The target is a bacterial putative Se/S carrier protein-like domain-containing protein.

Target sequence: MKEEQAASYGVVLFQSISGALRAEKLLKKQGIDHKLIPVPRHLSSDCGVCLRFLNQNESQIRKTLSGKVEIQSICPL

Starting nanobody (VHH), numbered sequentially along the chain: QLQLVESGGGLVQAGGSMRLSCAASRNIEYFQVGWHRQAPGKQRELVAKIIREITSYADSVKGRFTISRDNTKNTVYLQMNSLKVEDTAVYYCAAYDYEAEETYWGQGTQVTVSS

Predicted starting complex, target first:
């Protein structure tokens, strides 16, 4: 059985900066760890920013944003 | 109902430095703020922008100009180093509110770089 030793991250991709900012505000209000970052070079989206989150929180991320902010996709960092 | 006031422009010799300030009348933390410039006979061009902690620059100013913000003072700065005569322009601050979908402009401040 392998033990995880480091945090692993995913990113939420958005169609617009407006959506990314709205998502950041919602996650901040819920106290969910996040950071707005430039889209990494190995990914592409309709806008140049994305939202980094701890993978362990993915279901909470999806629940918080569902119906409130349209997302393009969720990808590994 | 957002007022932006630029300051810090003036005359400077080539190779010199200058810092511009854009003071906002209220909180602009979640606005996209940009510095634009317009030289005589040219169209206004974006030179630097900041949204949250993310910055970007026009190729012509990369490595020489730095945009930054101090949200406690509702102020955005443009540090301009290694100035060239080609940087001579009126510099404008613009703030975009993504919620209201409105853009606000300052009055502009003249920067003149002499050789």
């Amino acid at each position: 059985m392998k033990e995880e030793q480091a945090a692993s991250y995913g990113v939420v991709l958005f169609q617009s900066i407006s959506g990314a900012l709205r998502a950041e505000k919602l996650l901040k209000k819920q106290g969910i760890d996040h950071k707005l970052i430039p889209v990494p070079r190995h990914l592409s989206s309709d806008c140049g920013v994305c939202l980094r989150f701890l993978n362990q929180n993915e279901s909470q991320i999806r629940k918080t944003l569902s119906g409130k902010v349209e997302i393009q996709s969720i990808c590994p960092l | 109902q957002l007022q932006l006031v630029e300051s810090g422009g003036g005359l400077v010799q080539a190779g010199g430095s200058m810092r511009l300030s854009c003071a906002a009348s209220r909180n602009i933390e979640y606005f996209q703020v940009g510095w634009h410039r317009q030289a005589p006979g040219k169209q206004r061009e974006l030179v630097a922008k900041i949204i949250r902690e993310i910055t970007s620059y026009a190729d012509s100013v990369k490595g020489r100009f730095t945009i930054s913000r101090d949200n406690t003072k509702n102020t955005v700065y443009l540090q301009m180093n290694s100035l060239k005569v080609e940087d001579t322009a009126v510099y404008y601050c613009a703030a975009y509110d993504y919620e209201a979908e409105e853009t606000y402009w300052g009055q502009g401040t003249q920067v003149t770089v002499s050789s």

All structures and binding effects described here are predicted by computation, and none is measured in the laboratory.

The first step makes the binder mutation R52T in CDR2, replacing an arginine that lies against target L21, E24 and L36 and forms a salt bridge with E24. Predicted binding is weaker, and the starting sequence remains the working design. The variant cannot be placed reliably on the target, so its contacts are unknown.

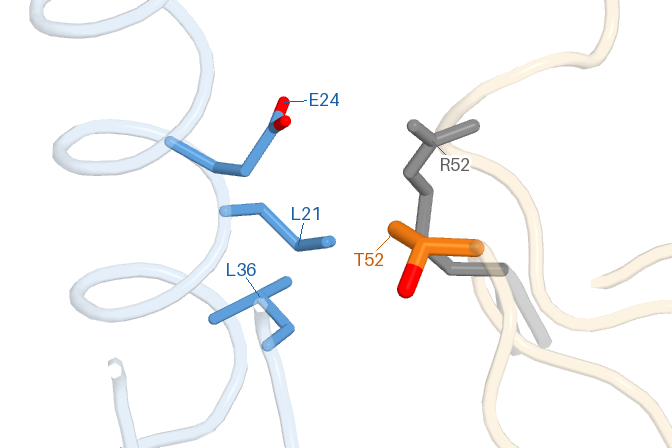
R52T beside target L21, E24 and L36, with the old side chain in gray, the new one in orange and target residues in blue. Only one of the repeated predictions is pictured each time, with dashes for its possible hydrogen bonds; the text goes by what most predictions agree on, which may be fewer bonds.

Step 2, R52V, removes the same arginine and its salt bridge. Predicted binding is about unchanged, and R52 stays. V52 touches only target L36, but binder E29 gains a salt bridge to target K28, and binder Y30 contacts and hydrogen-bonds to target E24. These gains may offset the loss, and valine may suit the nearby leucine better than the similarly sized but polar threonine.

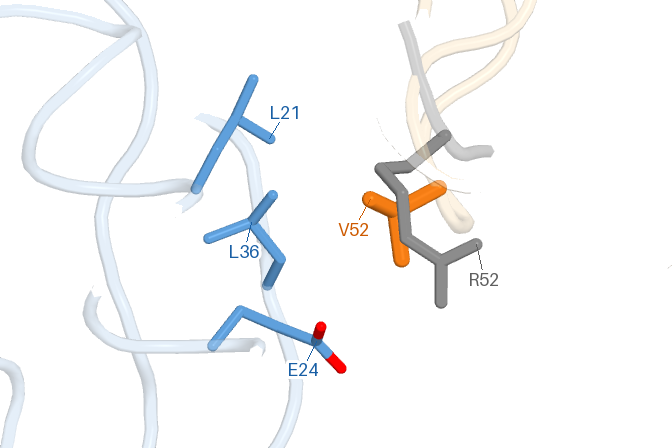
R52V with target L21, E24 and L36.

Step 3 introduces Y96I in CDR3, where the tyrosine has no persistent contact with the target. The mutation is computed to be favorable and enters the working design. I96 also lacks a steady partner, so contacts do not explain the gain; an effect on loop shape is one possibility.

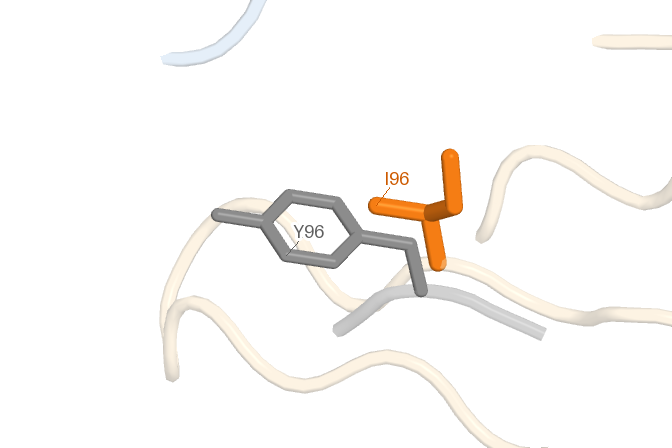
Y96I, with no target residue near enough to draw.

Step 4 combines Y30Q and I54F. In CDR1, Y30 rests on target K25, while I54 in CDR2 meets the target strand residues L36, I37, P38 and V49. The pair is strongly disfavored by the calculation and is dropped. No dependable binding geometry emerges. Either the lost ring at position 30 or the added bulk at 54 could be responsible.

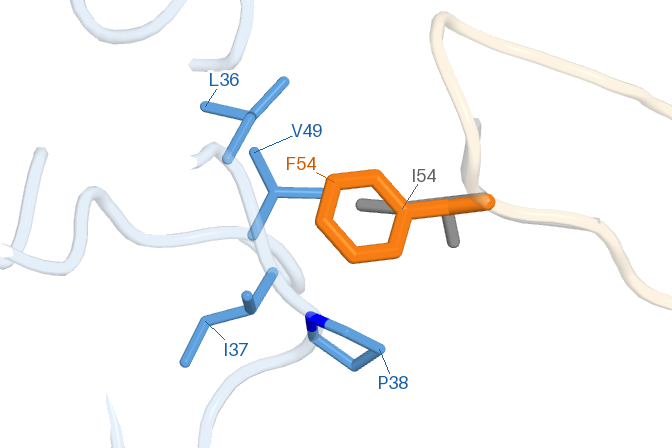
I54F overlaid on the earlier design's pose, with target L36, I37, P38 and V49.

Step 5 pairs I51N in CDR2 with Y98A in CDR3. I51 touches target L21, and Y98 covers target helix residues I17, S18 and L21. The variant is a far poorer predicted binder and is set aside. Its placement is uncertain. Both mutations remove nonpolar surface around target L21, a plausible cause, though their effects cannot be separated.

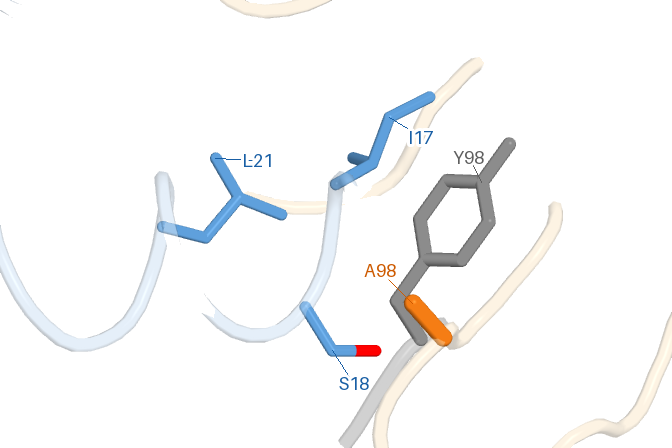
Y98A overlaid on the earlier design's pose, with target I17, S18 and L21.

Step 6 makes Y30N and R52V together. Y30 contacts target K25; R52 contacts target L21, E24 and L36, pairing with E24 but sitting near the like-charged K28. Predicted binding is much weaker, and neither mutation is kept. The complex is poorly defined. Since R52V alone is tolerated in the starting design, the likelier cause is Y30N or the combination.

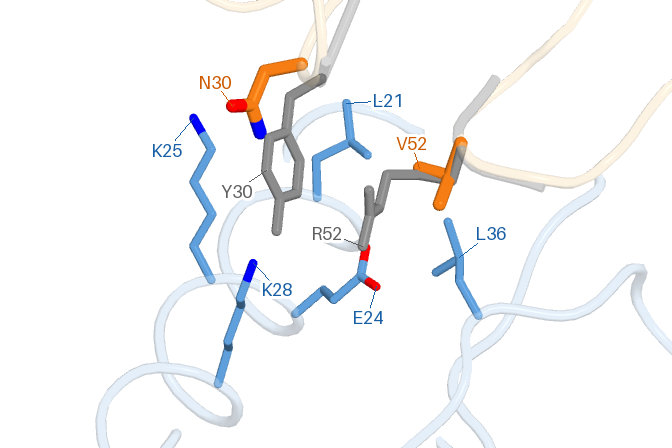
R52V and Y30N overlaid on the earlier design's pose, with target L21, E24, K25, K28 and L36.

Step 7, E53Q, alters a CDR2 glutamate that only grazes target K35. The mutation is computed to be roughly neutral, and E53 is retained. Q53 hydrogen-bonds to the backbone of target L36, a bond that may do little more than replace one to water.

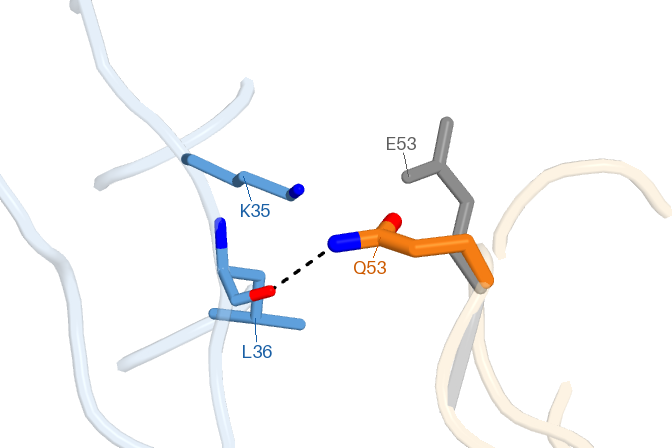
E53Q with target K35 and L36.

Step 8 combines Y30W and R52P, replacing the tyrosine on target K25 and the arginine on target L21, E24 and L36. The pair is computed to be highly unfavorable and is discarded. The model gives no trustworthy placement. Proline may distort CDR2, or tryptophan may fit poorly, but neither is tested alone.

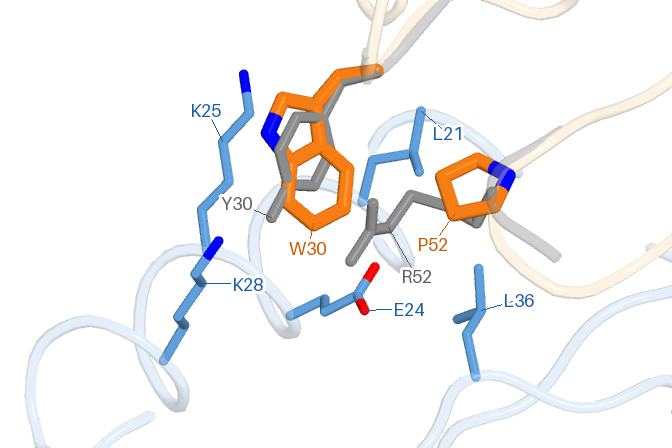
R52P and Y30W overlaid on the earlier design's pose, with target L21, E24, K25, K28 and L36.

Step 9 makes I51L at the CDR2 isoleucine that touches target L21. The variant is a better predicted binder and becomes the working design. In this model L51 keeps that contact and also reaches target L36. Leucine has the same size but branches farther from the backbone, which may help it fit between the target's helix and strand.

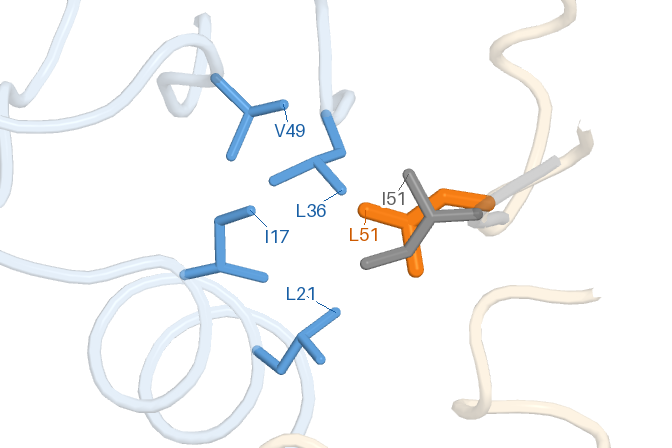
I51L with target I17, L21, L36 and V49.

Step 10 introduces F31I and Q32E at CDR1 positions with no steady target partners. Predicted binding is stronger, and both are carried forward. Neither new residue makes a lasting contact, but binder E99 now lies against target S18 and R22, and binder R52 is no longer close to the positive charge of target K28. The benefit appears indirect and cannot be assigned to either mutation.

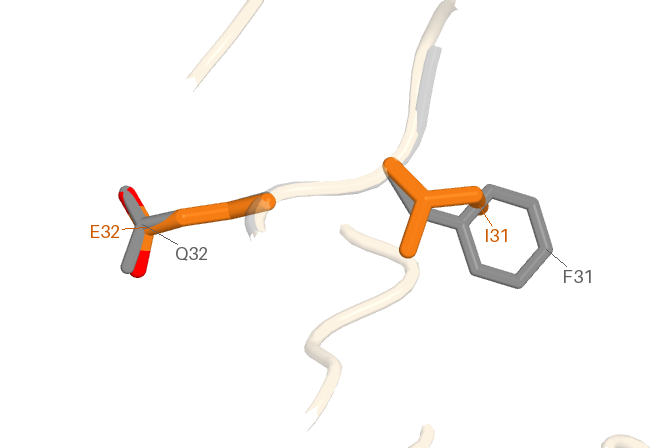
F31I and Q32E, with no target residue near enough to draw.

Step 11, Y30G, removes a side chain that now rests on both E24 and K25 of the target. The calculation strongly disfavors it, and Y30 stays. G30 only brushes target L21. The salt bridge from binder E29 to target K28 disappears, as does the packing of binder L51 and R52 against target L21 and E24, respectively. The ring may therefore steady neighboring contacts as well as supplying its own.

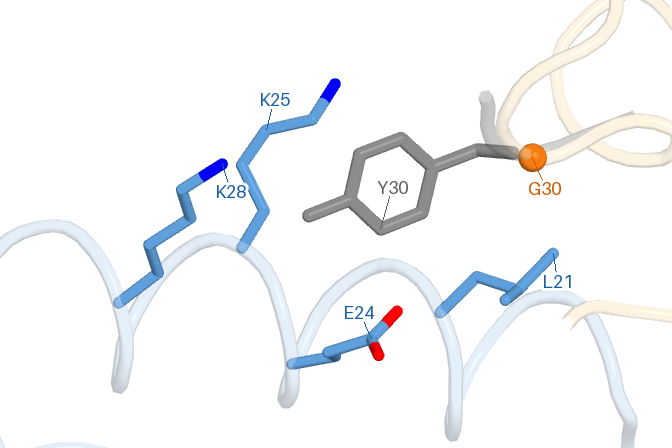
Y30G with target L21, E24, K25 and K28.

Step 12, Y30I, puts a branched aliphatic residue in place of the same ring on target E24 and K25. Predicted binding is far weaker, and the working design is unchanged. I30 scarcely reaches target L21, and binder E99 loses its packing against target S18 and R22. Hydrophobicity alone seems insufficient without the reach and flat face of tyrosine.

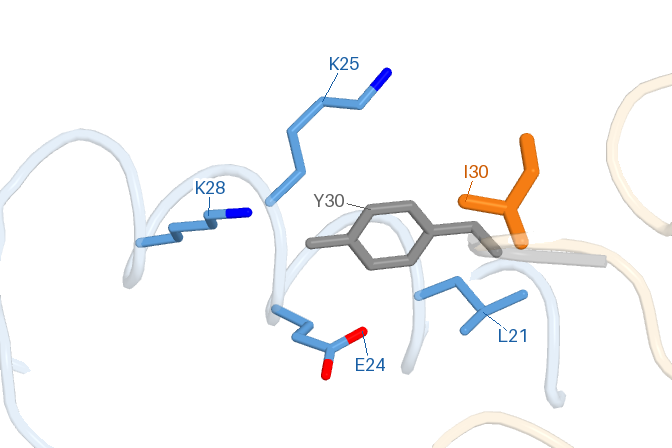
Y30I with target L21, E24, K25 and K28.

Step 13, Y30D, exchanges that tyrosine on target E24 and K25 for a short acid. This variant is a much poorer predicted binder and is not kept. D30 makes only glancing contact with target L21 and K25. Binder Y98 gains a backbone hydrogen bond to target S18, but the same neighboring contacts are lost as with glycine. Aspartate is probably too short to replace the ring and may be repelled by target E24.

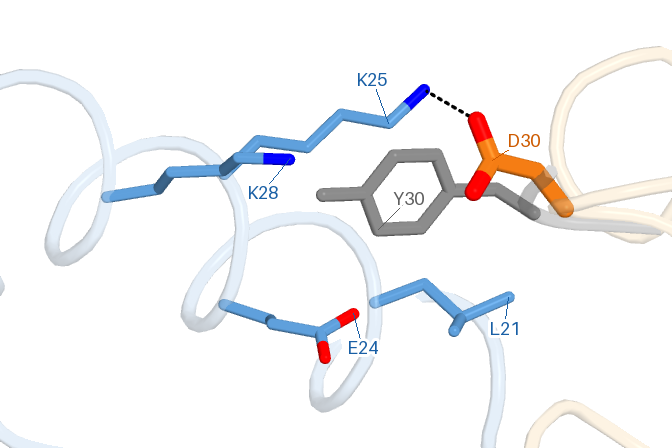
Y30D with target L21, E24, K25 and K28.

Step 14 tests I54F alone, at the isoleucine seated on target L36, I37, P38 and V49. It is computed to be very unfavorable, and I54 is retained. F54 touches the same residues, and binder Y30 gains contact with target L21. However, binder E53 loses the salt bridge it now makes with target K35, binder E99 leaves target R22, and binder R52 again approaches target K28. The larger side chain may shift the whole binder.

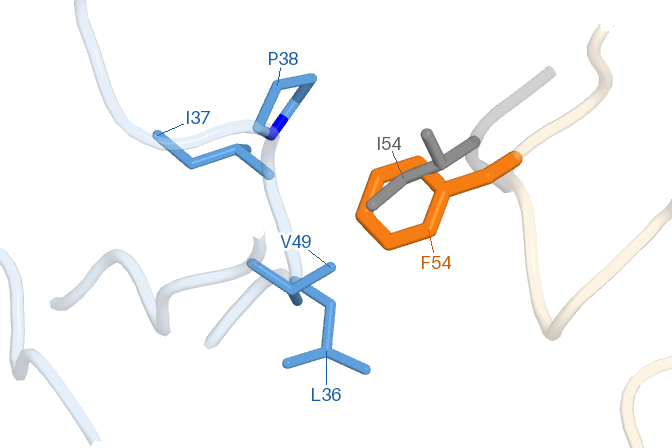
I54F with target L36, I37, P38 and V49.

Step 15, E99F, replaces a CDR3 glutamate that contacts target S18 and R22 and forms a salt bridge with target K25. Predicted binding is similar, so E99 stays. F99 spreads over target S18, L21, R22 and K25, while binder E53 loses its bridge to target K35 and binder R52 nears target K28. Broader packing may balance the poorer electrostatics.

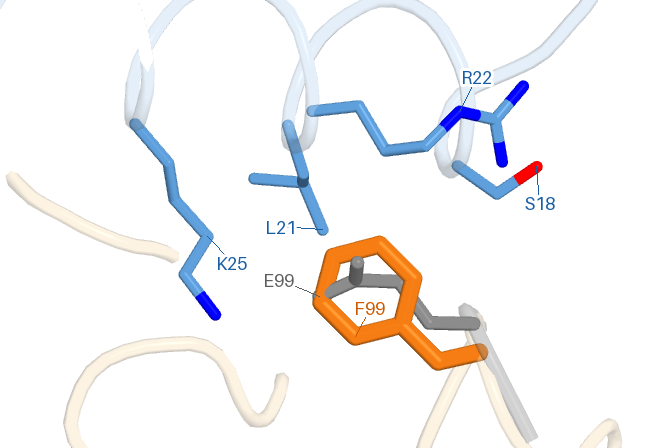
E99F with target S18, L21, R22 and K25.

Step 16 makes Y98K at the tyrosine covering target I17, S18 and L21. The mutation is heavily disfavored by the calculation and is dropped. No reliable bound arrangement is found. A flexible, charged lysine is probably a poor substitute for a ring on this largely nonpolar patch.

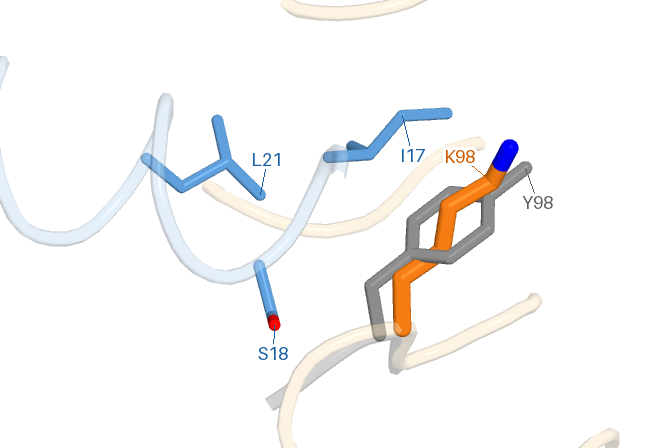
Y98K overlaid on the earlier design's pose, with target I17, S18 and L21.

Step 17, L51F, enlarges a leucine whose steady contact in the working design is target L21. Predicted binding is much weaker, and L51 is kept. F51 reaches target I17 as well as L21, but binder R52 loses its packing against target E24 and L36, and binder E53 loses its bridge to target K35. The ring may push the rest of CDR2 out of position.

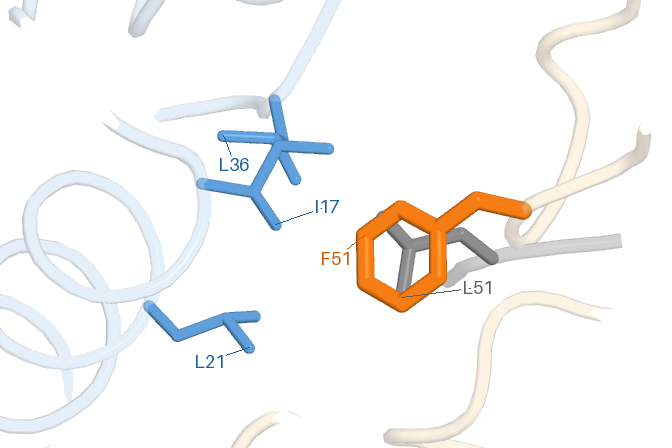
L51F with target I17, L21 and L36.

The best design overall is the working design from step 10. It carries F31I, Q32E, I51L and Y96I, has a confidently modelled interface, and is a far better predicted binder than the start.

Final sequence: QLQLVESGGGLVQAGGSMRLSCAASRNIEYIEVGWHRQAPGKQRELVAKILREITSYADSVKGRFTISRDNTKNTVYLQMNSLKVEDTAVYYCAAIDYEAEETYWGQGTQVTVSS

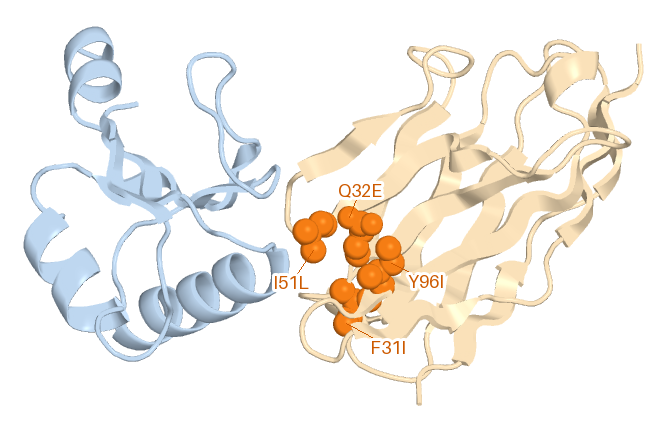
The whole final complex, with the target in pale blue, the binder in pale orange and side chains that differ from the start as orange spheres.

Against this target, the predictions favor a closely fitted interface carried by binder positions 30, 51, 54 and 98. Tyrosine is preferred at 30, over target E24 and K25, and at 98, over target I17, S18 and L21. Medium-sized aliphatic residues suit the other two: leucine at 51 against target L21, and isoleucine at 54 against target L36, I37, P38 and V49. Binder I96 and the I31/E32 pair are also favored, despite making no steady contact.

Around this core, binder E29, R52, E53 and E99 pair with target K28, E24, K35 and K25, respectively. The charged positions tested appear more tolerant, since valine at 52, glutamine at 53 and phenylalanine at 99 each leave predicted binding about level. The calculations argue against small or aliphatic residues at 30, threonine at 52, lysine at 98, and phenylalanine at 51 or 54, where extra bulk seems to cost neighboring contacts.